Scientist: The target is a beta/gamma crystallin from Micromonospora, with this sequence: MAKNVQDRRGGWRRAKIVGLLAAAATVGTLASATPAFASTGTTTVCSKGNYGSQLVFVNRGGFATFVMPPGKCTSVHFGKYRSERVDVYGYNGAKVFLGYAYINDWKRSTFNTYGSIPGSPYFKLSVS

The starting minibinder is: QSSEAMEEVEDFIARTEKEYAGKKSEKDRAEIRRIVEEKAAEKGFELEIFFNADGSLAYQLMEQ

This is the structural model for those sequences.
């Protein structure tokens, strides 16, 4: 399940887990039942807006991916947990919290970021 | 870069890790690193390898 969160100025350091704002989160759905074989278990972010994108693995001491510039992807493999929280950030002069999701380390999860900074940045989570 | 190429490298790394299942020595880790780094470079990706505390493989694969 994925949620996009629009940050307000002035309270930025504290994550705002305000439900669905106008940029309502795409639900990272468990669309498929069981895959035909165990997946490699990767978590990927691809920047498809005008800004850089980064994932932060909150429960791994804050491990952060590199900030991937527009048009580029990175993937991470840890493999261990069936559920762990990942925070999504966008960067274009300013750092913007886009929201978070819980991912299964053993599935292929892809965060695609869209829109613009400044403007209306958001992400969609795909699980396969 | 193509998501197909990235998945291809990810799948290769997973197979290599499976082939080395239970082999956690420093020599084994060095051999795994060499093999997967070579594959990633062949396909035009940068690969950063780090191992989990339990010795299992962890990594970040990046488009150039």
């Amino acid at each position: 399940m994925a949620k996009n969160v629009q940050d307000r100025r002035g309270g930025w350091r504290r994550a705002k887990i305000v439900g669905l704002l106008a940029a309502a989160a795409t639900v990272g759905t468990l669309a498929s039942a069981t895959p035909a074989f165990a997946s490699t278990g990767t978590t990927t972010v691809c920047s498809k807006g005008n800004y850089g994108s980064q994932l932060v693995f909150v429960n791994r001491g804050g491990f952060a991916t590199f900030v991937m510039p527009p048009g580029k992807c990175t993937s991470v493999h840890f493999g261990k947990y069936r559920s762990e929280r990942v925070d999504v950030y966008g960067y274009n002069g300013a750092k913007v919290f886009l929201g978070y999701a819980y991912i299964n380390d053993w599935k292929r999860s892809t965060f695609n970021t869209y829109g613009s900074i400044p403007g209306s940045p958001y992400f969609k989570l795909s699980v396969s | 870069q193509s998501s197909e190429a990235m998945e291809e490298v990810e799948d290769f790394i997973a197979r290599t890790e499976k082939e080395y299942a239970g082999k956690k020595s420093e020599k084994d880790r060095a051999e795994i690193r060499r093999i997967v780094e070579e594959k990633a470079a062949e396909k035009g990706f940068e690969l950063e390898i780090f191992f989990n505390a339990d010795g299992s493989l962890a990594y970040q694969l990046m488009e150039q």

Colleague: Every structure and binding outcome discussed here is a computational prediction, not a measurement.

Scientist: What does the binder mutant E10D+L61Y do?

Colleague: Predicted binding is greatly reduced, so the starting design remains the running best. Originally, binder E10 in the first helix hydrogen-bonds to target T42 and S75 and forms a salt bridge with R108, while L61 in the second strand makes backbone hydrogen bonds to target T74 and S75. The mutant has no reliable placement. Aspartate may be too short or tyrosine too bulky, but their effects cannot be separated.

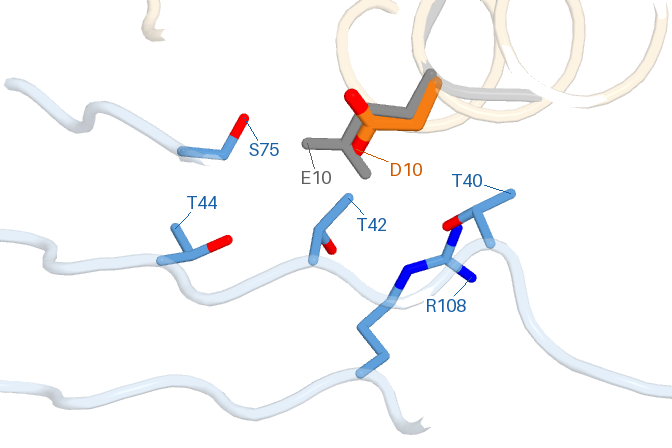
E10D near target T42, S75 and R108, overlaid on the earlier pose, with the old side chain gray, the new one orange and target residues blue. These views use one predicted model apiece and draw its polar contacts as dashes; a bond that most other predictions lack is treated as absent in the text.

Scientist: How about A5E+N52Y?

Colleague: Predicted binding is improved, and this becomes the running best. Helix position 5 has no lasting target contact either way. In the first strand, Y52 keeps asparagine's hydrogen bond to the target F78 backbone, adds one to R60 and rests against K80. The binder shifts, and its F50 leaves target F63 and F78. Tyrosine's reach is a plausible explanation, though this pair does not isolate it.

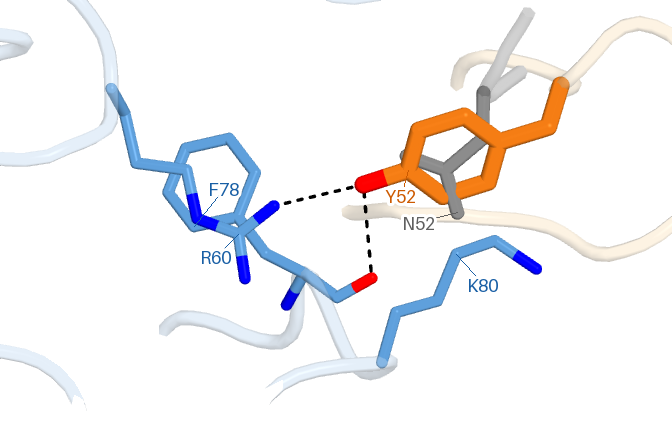
N52Y with target R60, F78 and K80, the old binder overlaid on the new pose.

Scientist: And A58W, in the second strand?

Colleague: That is predicted to boost binding and is carried forward. Alanine touches only target F78, whereas tryptophan lies against both F63 and F78. Its broad ring probably buries more of this aromatic patch, outweighing a lost contact between binder M6 and target S75.

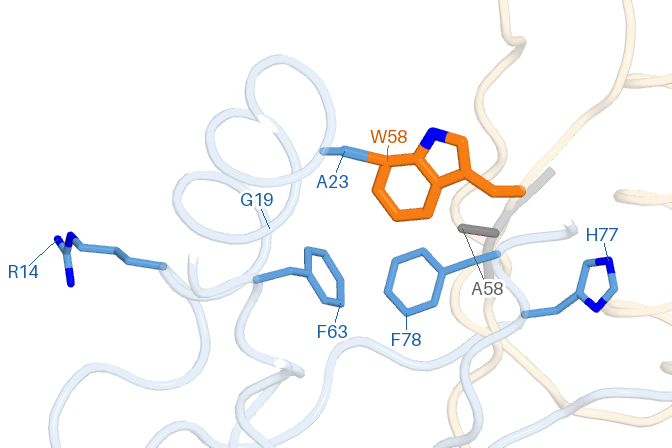
A58W with target residues including F63, H77 and F78.

Scientist: What happens with A14R+Y52N?

Colleague: Predicted binding is much weaker, and both edits are dropped. Unlike alanine, R14 in the binder's helix hydrogen-bonds to the backbone of target A38 and T40 and touches H77. However, N52 loses tyrosine's contacts with target F78 and K80, and the binder moves, breaking its D54 salt bridge to K80. The new helix contacts apparently cannot compensate.

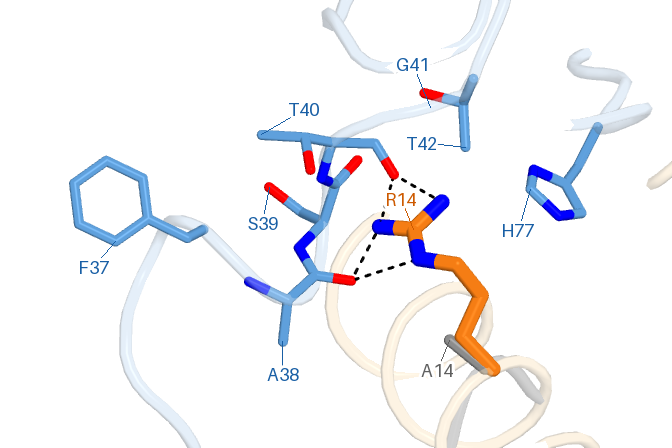
A14R with target A38, T40 and H77, the old binder overlaid on the new pose.

Scientist: What about Q60K?

Colleague: The calculation strongly disfavors it. Binder Q60, in the second strand, nestles against target T65, F66 and V76 and hydrogen-bonds to T74. With lysine, no dependable binding arrangement emerges. This largely nonpolar site may suit a neutral amide better than a charge that is costly to bury.

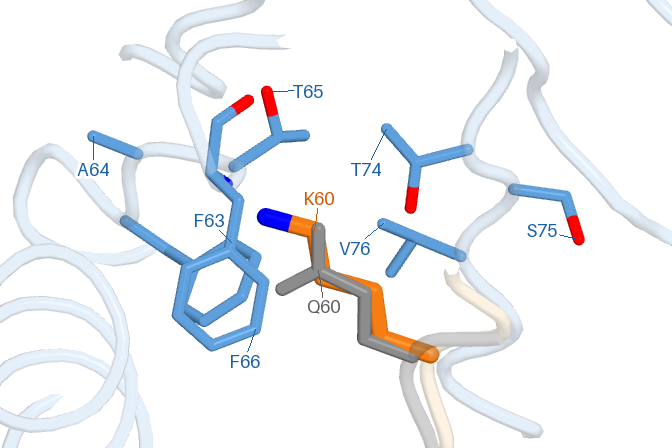
Q60K near target T65, F66, T74 and V76, overlaid on the earlier pose.

Scientist: How does E10L fare?

Colleague: Predicted binding is sharply reduced. Leucine touches target T42 and S75 but cannot make glutamate's hydrogen bond to S75 or its salt bridge to R108. The binder shifts, and its E7 also leaves R108. Nonpolar contact seems a poor substitute for those polar interactions.

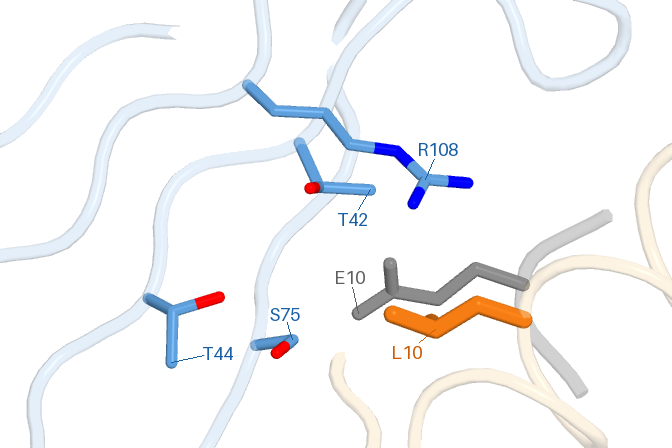
E10L with target T42, T44, S75 and R108.

Scientist: And E48Q, in the first strand?

Colleague: Predicted binding is stronger, making this the running best. Both side chains lie against target F66, so although the pose adjusts, the contacts do not explain the gain. Possibly a neutral amide is easier to place beside an aromatic ring than a negative charge.

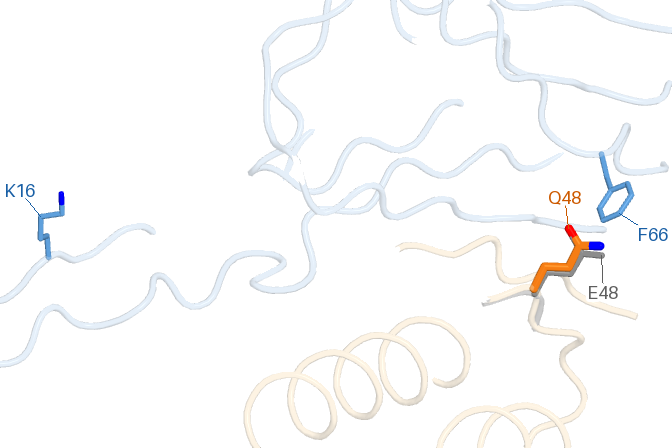
E48Q with target K16 and F66.

Scientist: What does E10Q+E17M give?

Colleague: It is predicted to diminish binding greatly. Binder Q10 hydrogen-bonds to target T42, S75 and R108, but cannot form a salt bridge. Further along the helix, M17 loses glutamate's faint contact with target H77. As the binder shifts, its Q60 leaves target T65 and V76. The missing charge at position 10 may matter, though either edit could contribute.

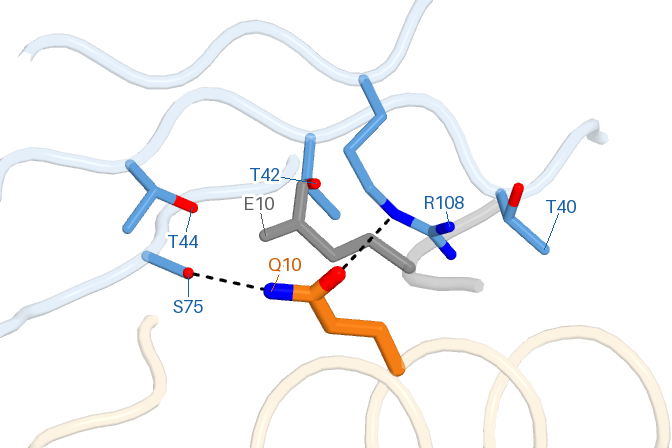
E10Q with target residues including T42, S75 and R108.

Scientist: What comes of Y52F?

Colleague: Predicted binding is far weaker. Phenylalanine lacks only the hydroxyl, yet both the hydrogen bond to the target F78 backbone and the packing against F78 and K80 disappear. The binder moves, and its D54 and S56 release K80 too. The hydroxyl probably anchors the ring and steadies its neighbors.

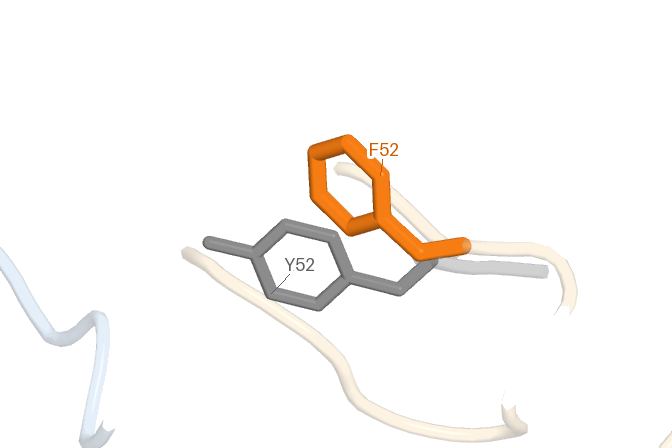
Y52F, the old binder overlaid on the new pose, with no target residue near enough to draw.

Scientist: And S56D, in the second strand?

Colleague: Predicted binding is essentially unchanged, so the running best keeps serine. Serine hydrogen-bonds to target K80, while aspartate only grazes it. The added negative charge yields no salt bridge, and that particular hydrogen bond seems dispensable.

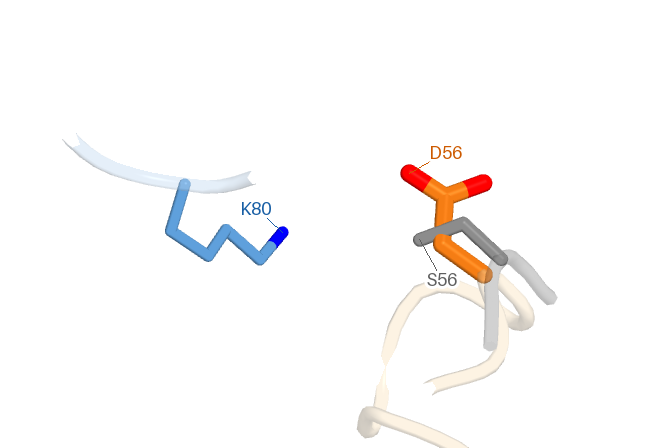
S56D with target K80, the old binder overlaid on the new pose.

Scientist: How about E63D, near the binder's C terminus?

Colleague: It is heavily disfavored by the calculation. Like glutamate, aspartate touches target K72 and hydrogen-bonds to the C73 backbone, and it adds packing against C73. The pose shifts, but the contacts offer no clear reason for so large a loss.

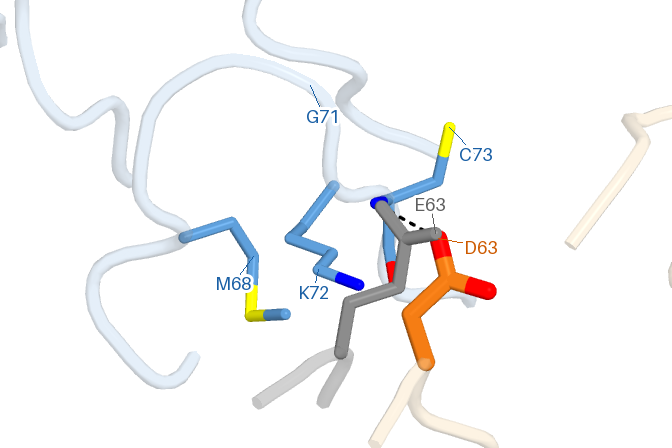
E63D with target M68, G71, K72 and C73.

Scientist: What does W58D do?

Colleague: Predicted binding is greatly reduced, and the binder has no trustworthy position on the target. A small, charged side chain replaces the ring covering target F63 and F78. Together with the alanine comparison, this suggests the patch rewards a large nonpolar surface.

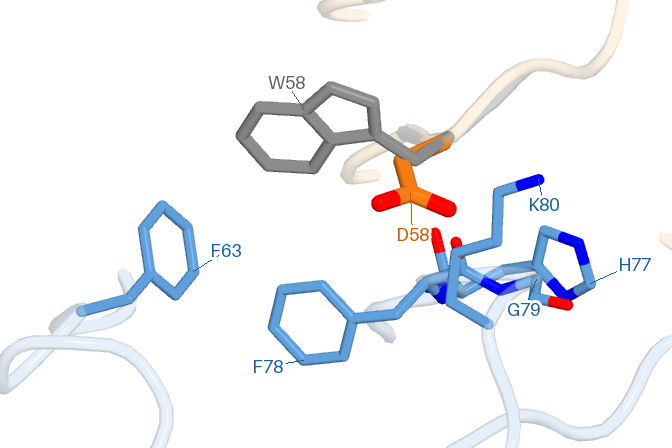
W58D near target F63 and F78, overlaid on the earlier pose.

Scientist: And Y52N on its own?

Colleague: Predicted binding is much weaker. Asparagine merely brushes target F78, losing the backbone hydrogen bond and the K80 contact, and binder S56 lets go of K80. Although asparagine makes that F78 bond in the starting design, this edit isolates tyrosine's advantage in the running best.

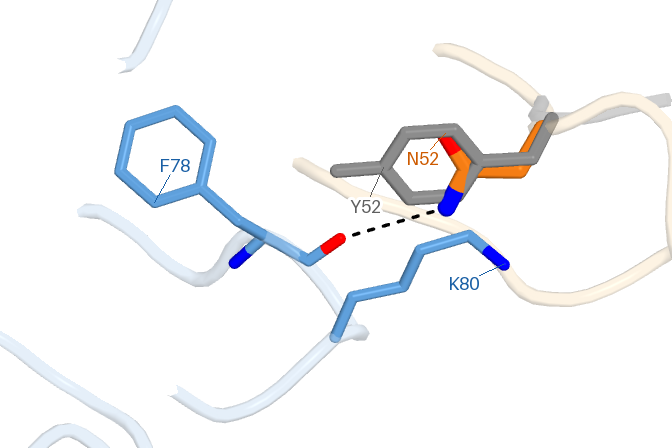
Y52N with target F78 and K80, the old binder overlaid on the new pose.

Scientist: What about Y52S?

Colleague: That is predicted to diminish binding severely. Serine has a hydroxyl but makes no lasting target contact. The binder shifts, its D54 and S56 lose target K80, and its W58 leaves target F63. Taken with phenylalanine and asparagine, this implies that position 52 needs both the ring and the polar tip.

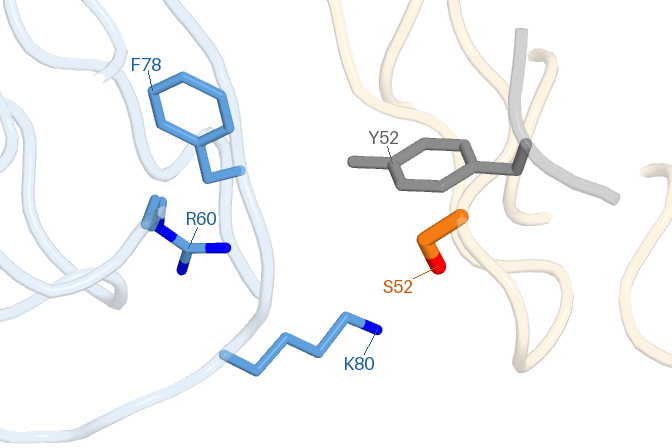
Y52S with target R60, F78 and K80.

Scientist: How does L57M fare, in the second strand?

Colleague: Predicted binding is weaker, so leucine stays. It only skims target H77, F78 and G79, and methionine skims the first two in a shifted pose. Such faint contacts do little to explain the loss.

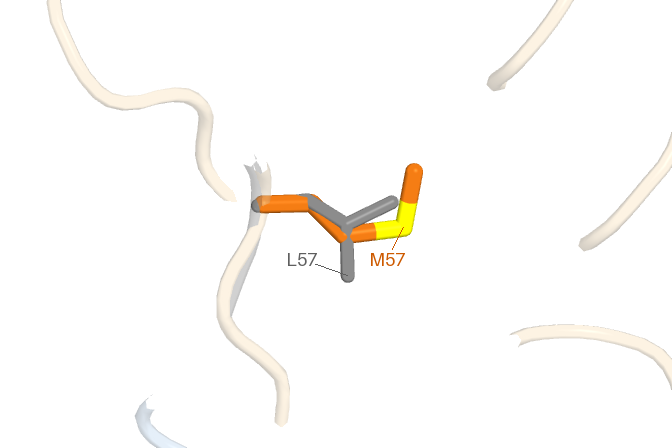
L57M, the old binder overlaid on the new pose, with no target residue within drawing range.

Scientist: And E10N+D54W?

Colleague: The calculation strongly disfavors the pair. Binder N10 keeps the contacts with target T42 and S75 but loses the R108 salt bridge. In the binder's loop, W54 leans on target K80 where aspartate paired with its charge, and binder Y52 and S56 lose K80 as the pose moves. Both edits remove a salt bridge, so neither can be singled out.

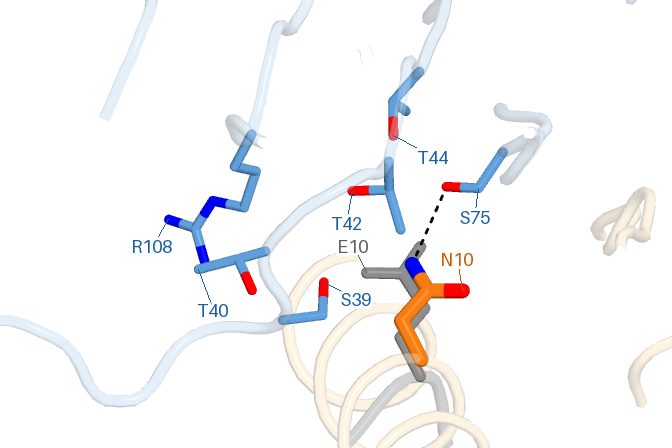
E10N with target residues including T42, S75 and R108.

Scientist: What happens with E7M, in the first helix?

Colleague: Predicted binding is about the same, and the edit is not kept. The pose shifts, but methionine rests against target R108 as glutamate does. E7 has no salt bridge in the running best, which may explain why its charge is expendable.

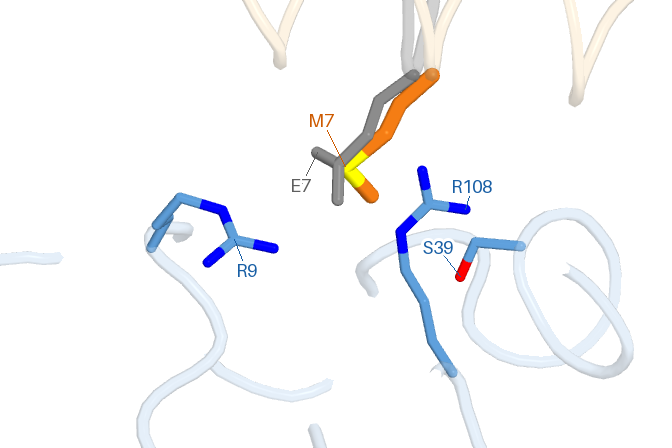
E7M with target R9, S39 and R108.

Scientist: What about A14K+E17V?

Colleague: Predicted binding is sharply reduced. In the running best, binder A14 sits against target T40 and E17 lightly touches H77, but the mutant cannot be placed with confidence. Lysine might crowd T40, or valine, which favors helices less, might unsettle the binder. Neither edit is isolated.

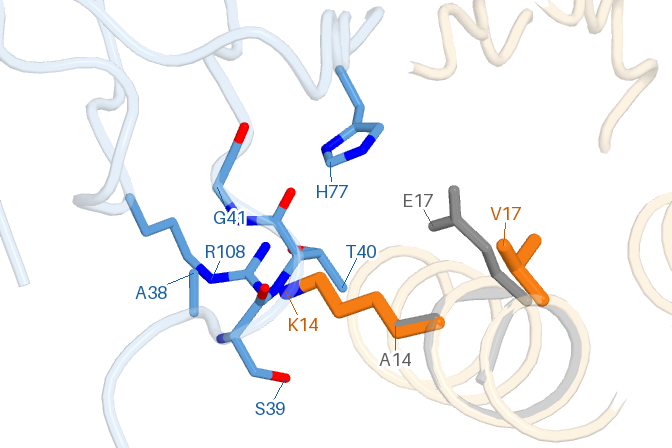
A14K+E17V near target T40, H77 and R108, overlaid on the earlier pose.

Scientist: Which design is best overall?

Colleague: The one carrying A5E+E48Q+N52Y+A58W. Its predicted binding is much stronger than the starting design's, and its interface is modelled with confidence. Its sequence is: QSSEEMEEVEDFIARTEKEYAGKKSEKDRAEIRRIVEEKAAEKGFELQIFFYADGSLWYQLMEQ

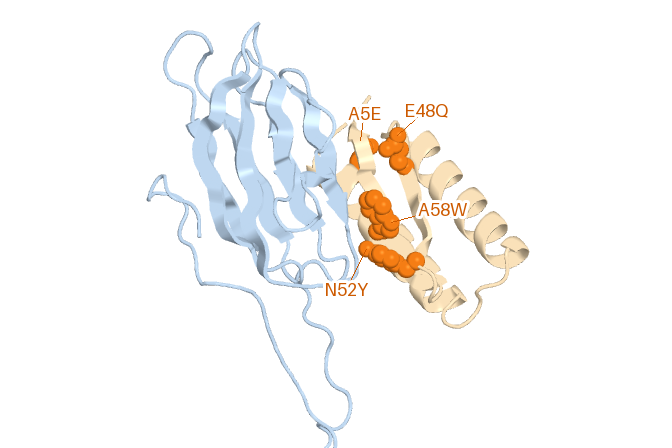
The whole final complex, with the target pale blue, the binder pale orange and side chains that differ from the start as orange spheres.

Scientist: So what does this target want from a binder?

Colleague: The predictions favor a strand that pairs its backbone with target C73, S75 and H77, through binder positions 63, 61 and 59. Around it, they favor a large aromatic at 58 over target F63 and F78, and tyrosine at 52 to reach the F78 backbone and K80. Neutral glutamines are preferred at 48 and 60, beside target F66. On the helix, they favor glutamate at 10, meeting target T42, S75 and R108. Binder D11 and D54 also form salt bridges, with R108 and K80 respectively, though neither is tested alone.

The predictions argue against leucine at 10, lysine at 60, aspartate at 58 or 63, methionine at 57, and losing either the ring or the hydroxyl at 52. Long, positive side chains at 14 appear only in disfavored pairs, so that warning is tentative. Positions 7 and 56 each tolerate the one replacement tried.